Researcher: A tryptophan sits in a loop of my target, a YopX domain-containing protein from an unclassified Mesotoga, and my nanobody gathers around it.

The target is: MPREKFGGRLIYWKTGPHSHTRNVPVVLFYESWDHVIGGHDEMYGREYEIMDVIDNPDKKAESWNPNANVYIKVNRTENLVISVVVDFEHEDFGYVKTAYGDDYYENDD

The starting nanobody is: DVQLQESGGGLVQAGGSLRLSCAASGSISSFHSMGWWRQAPGKEREFVARIYGRSLTELADSVKGRFTISIDSAENTLALQMNRLKPEDTAVYYCFAKGDSDYWGQGTQVTVSS

Predicted complex (target, then binder):
Amino acid sequence: MPREKFGGRLIYWKTGPHSHTRNVPVVLFYESWDHVIGGHDEMYGREYEIMDVIDNPDKKAESWNPNANVYIKVNRTENLVISVVVDFEHEDFGYVKTAYGDDYYENDD
Amino acid sequence: DVQLQESGGGLVQAGGSLRLSCAASGSISSFHSMGWWRQAPGKEREFVARIYGRSLTELADSVKGRFTISIDSAENTLALQMNRLKPEDTAVYYCFAKGDSDYWGQGTQVTVSS
């Protein structure tokens, strides 16, 4: 059985659609996943968490690039802020461009 | 090759203000976020402020109500307005941009005297 593809590229994960994802599904291609873990080793083993950030973000930001949104969620257990960049250049779907984690700083008040 | 250059640091008395600027050599549209981090002697680098795209901002609790982060996309600059400065704000302040890679400036010293 052939694996699911889009535009000749293998899909690792697919989620959505949601209104906050411009009413289209979001795809994580295998090539994009390899790029993420190669450049952002803190994301190793977090592919499900990346897709959860897209499905259930704490915040959404419109990028300076109009084709992209950034989805943001705090993992308070690990003190990590996870950001996922989704590009919506294609009208039928968004694709994960990159993802990364930063240290989360506790906010009082 | 992206370069970030901070300016506006210096010595200021407690209660005073400074405005830091960070000029980027490339277009800001190539980034996903920009921000400011700081490091005091003997301490780890800590988050100060971050802006995602056109309007979403985050500030550390220790600076909320005192610092404001903004971006001028026409001038390709990131700014940090620092008001009511305290001696504990003394640090080297680093401009940071997240894009295809992480980009850091060289830092600018802010010293707040009592």
């Amino acid at each position: 059985m052939p694996r699911e593809k889009f535009g000749g590229r293998l899909i690792y994960w697919k989620t959505g659609p949601h209104s906050h994802t411009r009413n289209v599904p979001v795809v994580l291609f295998y090539e994009s996943w390899d790029h993420v873990i190669g450049g952002h080793d803190e994301m190793y083993g977090r592919e499900y968490e990346i897709m959860d950030v897209i499905d259930n973000p704490d915040k959404k930001a419109e990028s300076w690039n109009p084709n992209a949104n950034v989805y943001i969620k705090v993992n308070r257990t690990e003190n990590l802020v996870i950001s996922v960049v989704v590009d919506f250049e294609h009208e039928d779907f968004g694709y994960v461009k990159t993802a990364y984690g930063d240290d989360y700083y506790e906010n009082d008040d | 090759d992206v370069q970030l250059q901070e300016s506006g640091g210096g010595l200021v008395q407690a209660g005073g203000s400074l405005r830091l600027s960070c000029a980027a050599s490339g277009s800001i549209s190539s980034f996903h976020s920009m921000g400011w981090w700081r490091q005091a002697p003997g301490k780890e680098r800590e988050f100060v402020a971050r802006i995602y795209g056109r309007s979403l901002t985050e500030l550390a609790d220790s600076v909320k109500g005192r610092f404001t982060i903004s971006i001028d996309s026409a001038e390709n600059t990131l700014a940090l307005q620092m008001n009511r400065l305290k001696p504990e704000d003394t640090a080297v302040y680093y401009c940071f941009a997240k894009g295809d890679s992480d980009y850091w400036g060289q830092g600018t010293q802010v010293t707040v005297s009592s």

Modeller: Every structure and binding outcome here is a computed prediction, with no measurement behind it. Numbering runs sequentially along each chain, not by an antibody scheme. That tryptophan is Trp64, which the binder's CDR1 and CDR2 loops both touch. Binder Arg50, Arg54 and Glu58 form salt bridges with target Asp102, Glu62 and Lys59 respectively, while CDR3 reaches target Tyr100.

Researcher: True or false: Y52W with L56P, both in CDR2, would cost some binding.

Modeller: False; predicted binding is retained, and the starting design remains the current lead. Binder Tyr52 lies against target Ala61 and Ile72. Tryptophan keeps Ile72, trades Ala61 for Val81 and hydrogen-bonds to Ser83. Proline preserves leucine's contacts with target Lys59 and Ala61, but binder Glu58 loses its salt bridge. Gains and losses may cancel.

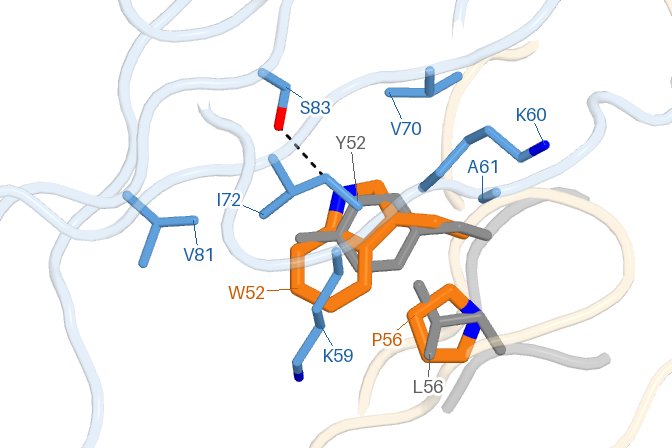
Y52W and L56P beside target Lys59, Ala61, Ile72, Val81 and Ser83, with old side chains gray, new ones orange and target residues blue. These views use one predicted model apiece and draw its polar contacts as dashes; the description keeps to bonds found in a majority of the models.

Researcher: Following F96G and S101R in CDR3, how does the binder compare?

Modeller: It is predicted to bind better and becomes the current lead. Neither original residue steadily touches the target, nor does the new glycine, but Arg101 reaches target Gly39. Binder Ser33 gains a hydrogen bond to target Tyr100, and binder Lys98 to target Gly101's backbone, though framework Trp37 leaves target Tyr105. The loop may settle differently, through either substitution.

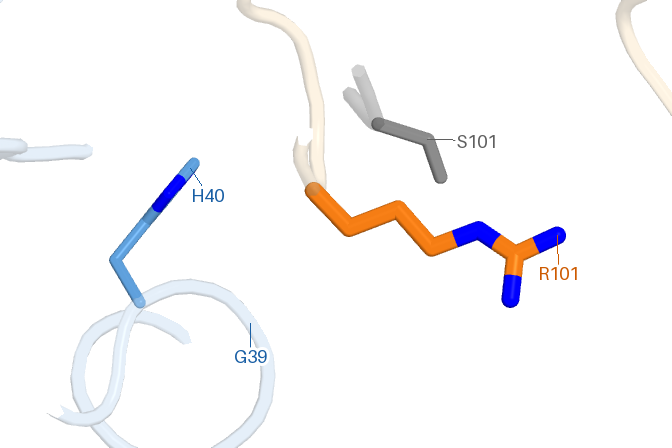
S101R near target Gly39 and His40.

Researcher: Would ordering G53D with D100L give me a better binder?

Modeller: No, a far worse one by prediction, with no reliable placement. In the lead, binder Gly53 hydrogen-bonds through its backbone to target Trp64, while binder Asp100 only grazes target Gly39 and His40. A side chain at 53 may crowd that close approach.

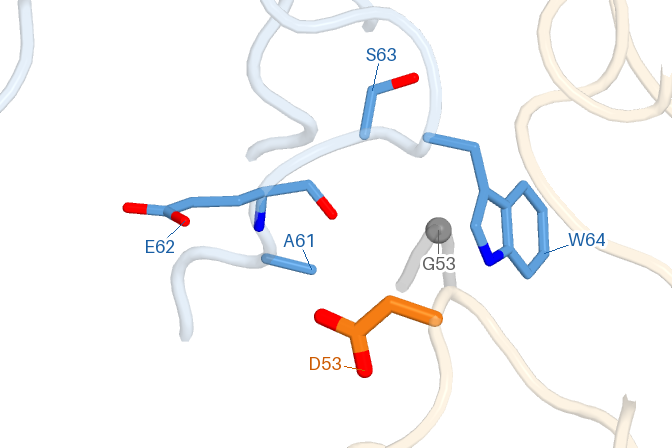
G53D beside target Glu62, Ser63 and Trp64.

Researcher: Is the Y52S, K98R mutant stronger than the current lead?

Modeller: No, it is predicted to be weaker, and its position is uncertain. Serine lacks the ring that covers target Ile72. Binder Lys98 lies along target Tyr100 and Asp102 and bonds to Gly101's backbone, where arginine's broader tip might fit poorly.

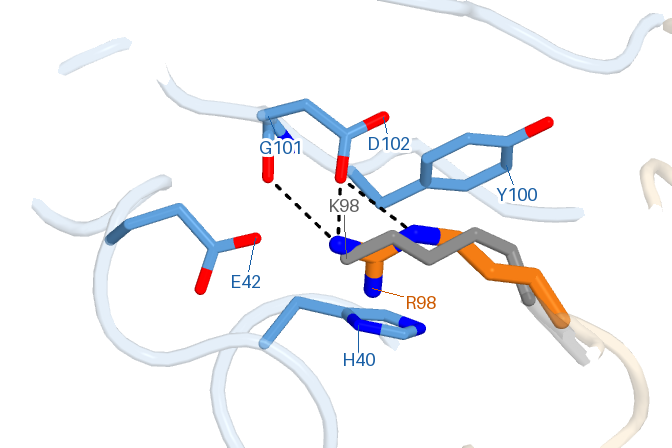
K98R beside target Tyr100, Gly101 and Asp102.

Researcher: Up, down or flat: binding after D100N and D102E?

Modeller: Down, in the prediction. Both binder aspartates only brush the region around target His40, as does the new asparagine. The longer glutamate comes near the target's own Asp102, suggesting repulsion. Hydrogen bonds from binder Lys98 to target Gly101 and binder Gly99 to target His40 also disappear.

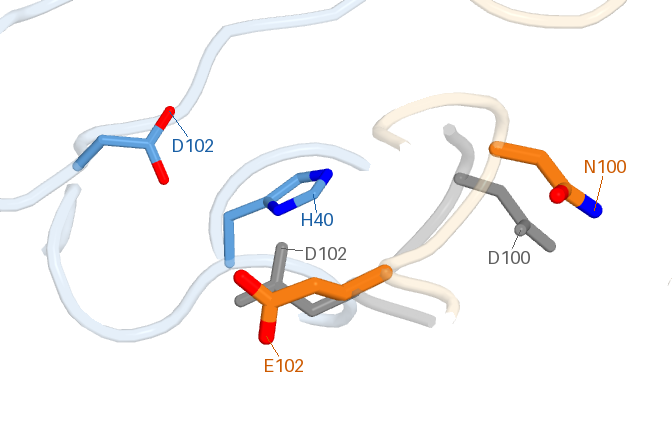
D100N and D102E near target His40 and Asp102.

Researcher: True or false: Y52T with G53I would cost some binding.

Modeller: True, the predicted loss is large, and no dependable pose emerges. Threonine offers target Ile72 less surface than tyrosine, and branched isoleucine adds bulk where the binder's backbone meets target Trp64. Either could be responsible.

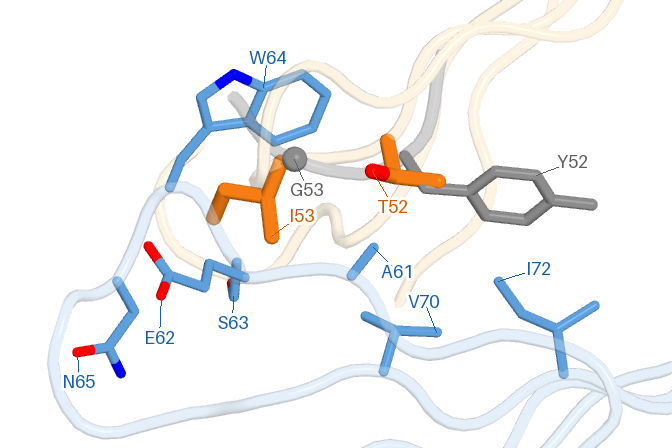
Y52T and G53I laid onto the earlier pose, near target Trp64 and Ile72.

Researcher: How does the binder fare following R54L and L56I?

Modeller: It is expected to bind worse, with no convincing placement. Binder Arg54 pairs with target Glu62 by backbone and charge, and leans on Trp64; leucine cannot supply the charge. Isoleucine at 56 also changes the shape presented to target Lys59 and Ala61.

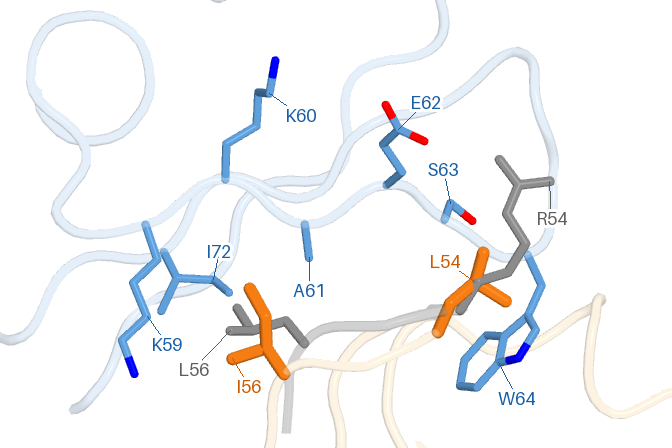
R54L and L56I beside target Lys59, Ala61, Glu62 and Trp64.

Researcher: Would I get a better binder by ordering I28T with G53S?

Modeller: No, the model makes it far worse and cannot place it confidently. Binder Ile28, in CDR1, and Gly53 both contact target Trp64. Threonine offers less nonpolar surface, and even serine may disturb a turn suited to glycine, though no mutant changes position 53 alone.

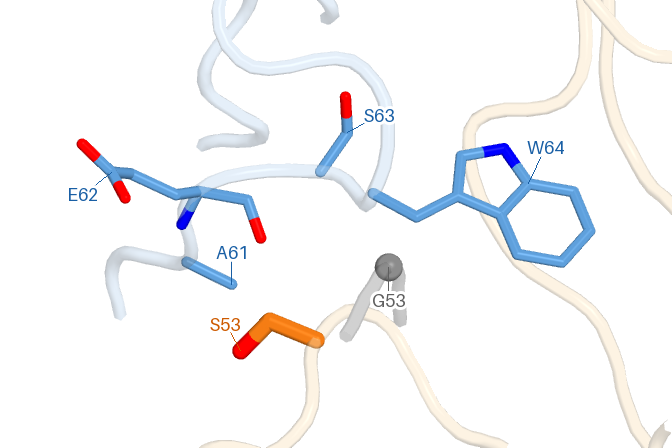
G53S near target Glu62, Ser63 and Trp64.

Researcher: Is the mutant with S29R and S33T, in CDR1, stronger?

Modeller: Yes, far stronger in the prediction, so it becomes the current lead. Binder Ser29 only skims target Trp64, whereas arginine lies against it, a natural pairing of cation and aromatic ring. Threonine keeps serine's hydrogen bond to target Tyr100, adding packing and backbone bonding. Framework Ser73 joins Trp64 as binder Ile28 and Gly53 let go. Better coverage of the target's aromatic rings plausibly explains the gain.

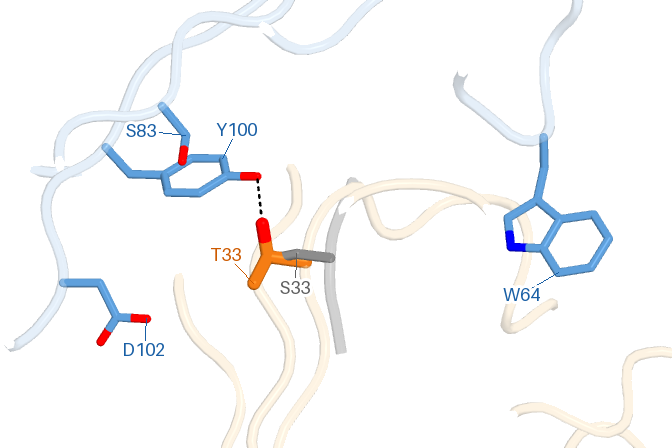
S33T with target Trp64, Ser83, Tyr100 and Asp102.

Researcher: After R29F and R54F, is binding up, down or flat?

Modeller: Predicted binding is down. Both phenylalanines still touch target Trp64, but position 54 gives up its salt bridge and backbone pairing with target Glu62, and its contact with Ser63. Nonpolar contact alone seems a poor replacement for these arginines.

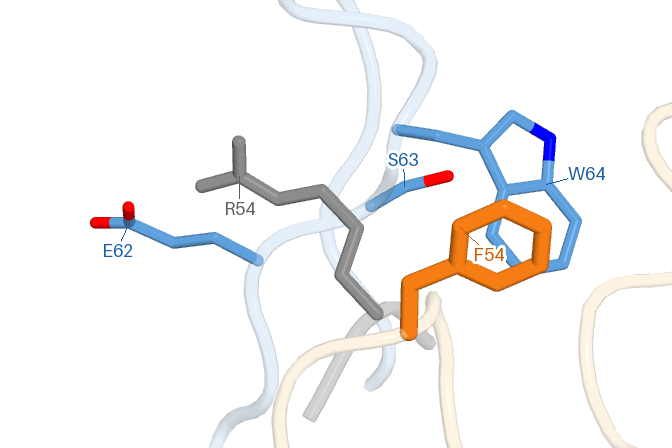
R54F beside target Glu62, Ser63 and Trp64.

Researcher: True or false: L56P with D100E would cost some binding.

Modeller: True, some predicted binding is lost. Glutamate keeps the aspartate's backbone hydrogen bond to target His40. Proline retains target Ala61 but loses Lys59, and the contacts around Trp64 reshuffle. This proline is tolerated alongside Y52W, so its effect may depend on context.

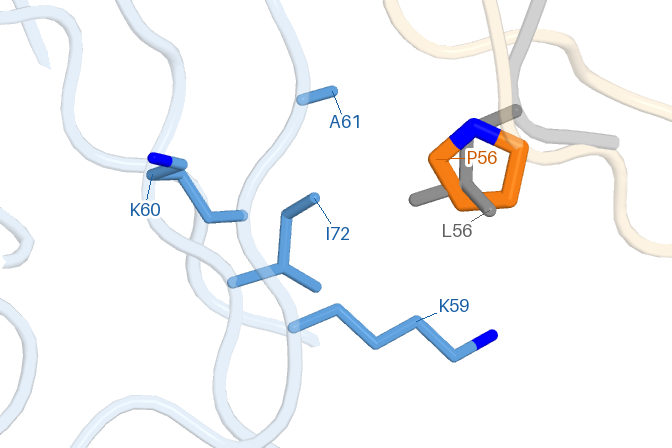
L56P near target Lys59, Ala61 and Ile72.

Researcher: Following T33V and G99K, how does it compare with the current lead?

Modeller: It is predicted to bind far worse, without a trustworthy pose. Valine matches threonine's shape but lacks a hydroxyl to offer target Tyr100. Lysine puts a long, charged chain where binder Gly99's backbone bonds to target His40. Either might hurt.

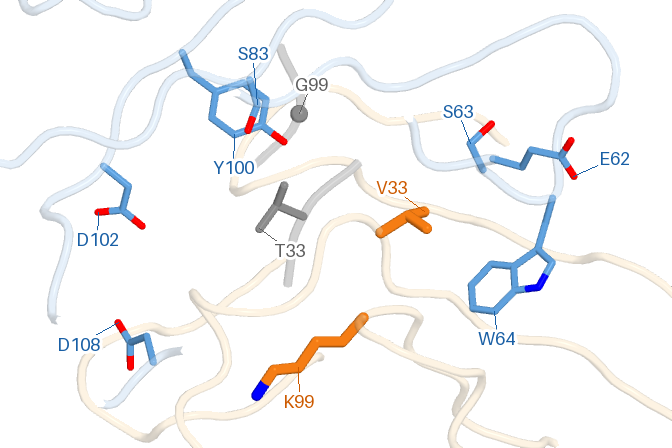
T33V and G99K with target Trp64, Ser83, Tyr100 and Asp102.

Researcher: Would ordering Y52K with G99K improve on what I have?

Modeller: No, it is predicted to be far worse, and its placement is unresolved. Lysine at 52 would bring a charge to nonpolar target Ile72 in place of a ring. The lysine at 99, whose backbone site faces target His40, remains a suspect too.

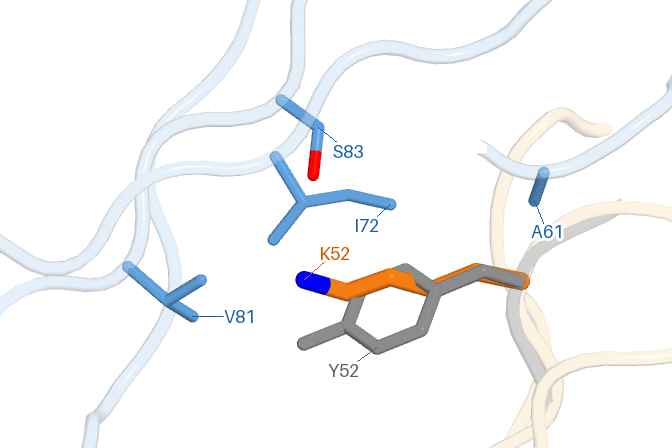
Y52K laid onto the earlier pose, near target Ala61, Ile72 and Val81.

Researcher: Is the H32Y, R50N mutant a stronger binder?

Modeller: No, it is modelled as far weaker, in a different pose. Binder His32 rests on target Val85 and Tyr100, while the tyrosine moves to Ala61, Val70 and Ile72. Binder Arg50 holds target Asp102 by charge and Asp103 by its backbone; asparagine instead touches Trp64. Losing that anchor may let the binder reorient.

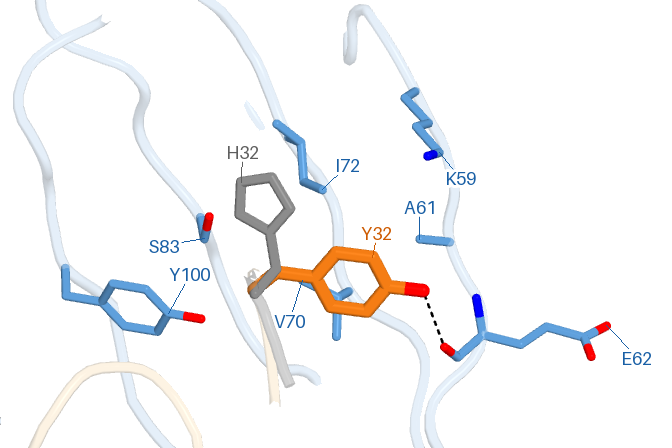
H32Y, with the old binder laid onto the new pose, near target Ala61, Val70, Ile72 and Tyr100.

Researcher: Up, down or flat with T33S and D102N?

Modeller: Far down, by prediction. Asparagine removes a negative charge near target Glu42 and bonds to His40, which looks helpful. But serine, while still bonding to target Tyr100, loses threonine's packing and backbone bond, and binder Arg54 loses its backbone pairing with target Glu62. Threonine's methyl group may help seat the binder.

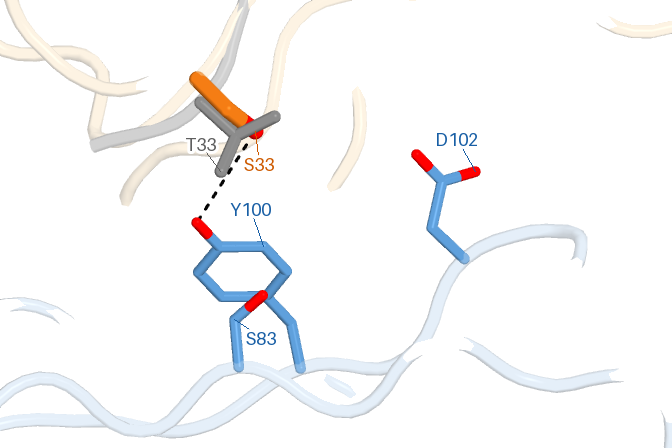
T33S beside target Ser83, Tyr100 and Asp102.

Researcher: True or false: Y52D with R54Q would cost some binding.

Modeller: True, predicted binding falls. Aspartate still touches target Ile72, though a charge suits that surface poorly. Glutamine keeps the backbone pairing with target Glu62 and the Trp64 contact, but not the salt bridge. Binder Arg50 also trades its bond to target Asp103 for Ser83.

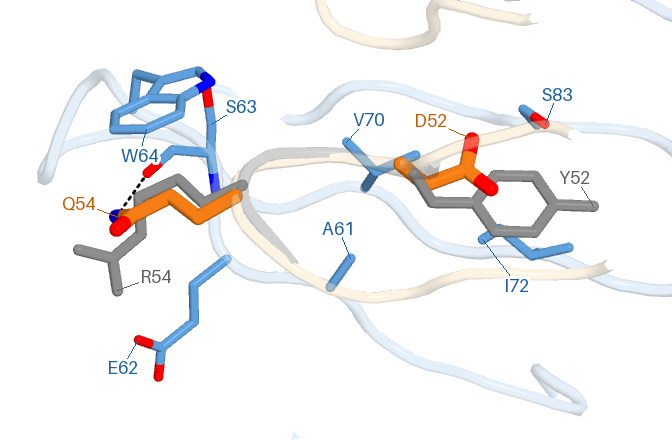
Y52D and R54Q near target Glu62, Trp64, Ile72 and Ser83.

Researcher: How does the binder compare following R50K and Y52N?

Modeller: It is expected to bind far worse. Lysine keeps the salt bridge to target Asp102 but loses the bond to Asp103's backbone, and asparagine still meets target Ile72. The surviving contacts hardly explain so large a drop, though arginine's forked tip and tyrosine's broad ring may matter.

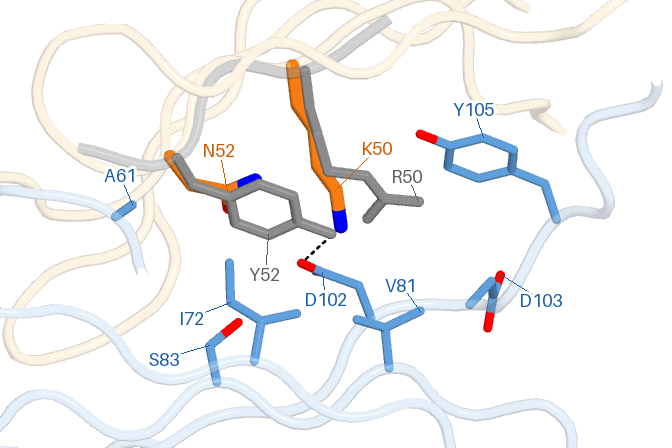
R50K and Y52N near target Ile72, Asp102 and Asp103.

Researcher: Would ordering D100W with R101K give me a better binder?

Modeller: No, a far worse one in the model, and the pose shifts. Binder position 100 abandons its backbone bond to target His40, with the tryptophan landing on Lys59. Lysine loses arginine's contact with target Gly39. CDR3 seems to lose its footing.

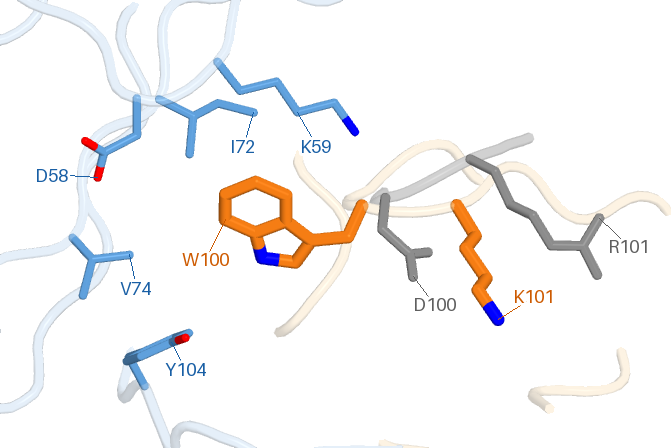
D100W and R101K, with the old binder laid onto the new pose, near target Asp58, Lys59 and Tyr104.

Researcher: Is the F31I, G99L mutant stronger than the current lead?

Modeller: Yes, it is predicted to be stronger and takes the lead. Binder Phe31 only grazes target Trp64, and isoleucine makes no lasting contact. Leucine keeps glycine's backbone bond to target His40, so position 99 can take a side chain. Binder Thr33 loses its backbone bond, Arg54 its salt bridge, and Ile71 its contact with target Trp64. The contacts don't explain the gain.

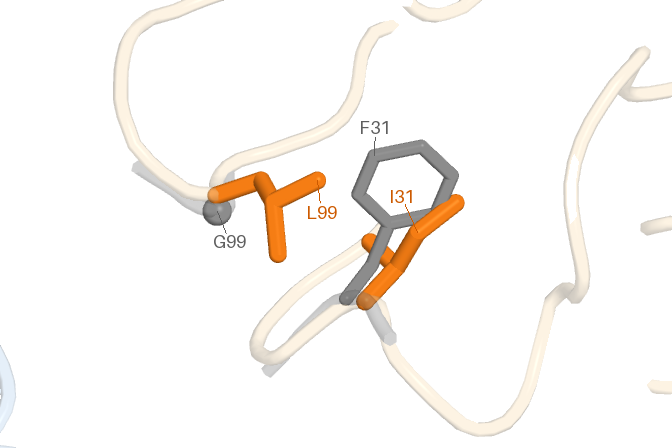
F31I and G99L, with no target residue close enough to draw.

Researcher: Which design is best overall?

Modeller: That one, carrying S29R, F31I, S33T, F96G, G99L and S101R. It has a confidently modelled interface and is predicted to bind far better than the start.

Its sequence is: DVQLQESGGGLVQAGGSLRLSCAASGSIRSIHTMGWWRQAPGKEREFVARIYGRSLTELADSVKGRFTISIDSAENTLALQMNRLKPEDTAVYYCGAKLDRDYWGQGTQVTVSS

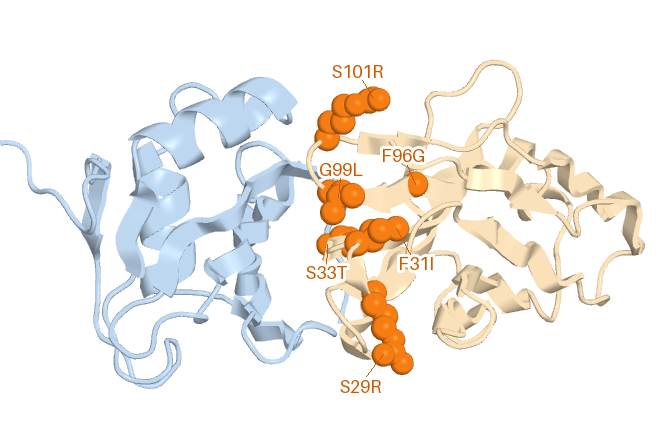
The final complex, with the target pale blue, the binder pale orange and side chains that differ from the start as orange spheres.

Researcher: What does this target want from a binder?

Modeller: The predictions favor covering target Trp64 with binder arginines at 29 and 54, the latter also pairing its backbone with target Glu62. Target Tyr100 suits binder Thr33, which offers both hydroxyl and methyl, alongside His32 and Lys98. Binder Arg50 serves target Asp102 and Asp103, an aromatic ring at 52 covers target Ile72, and Leu56 fits target Lys59 and Ala61. In CDR3, they favor backbone bonds from 99 and 100 to target His40, with Arg101 against target Gly39.

They disfavor side chains at binder position 53, small or charged residues at 52, lysine at 99, bulky nonpolar residues at 100, and replacing the interface arginines. Since the substitutions come in pairs, each single-position preference is an inference.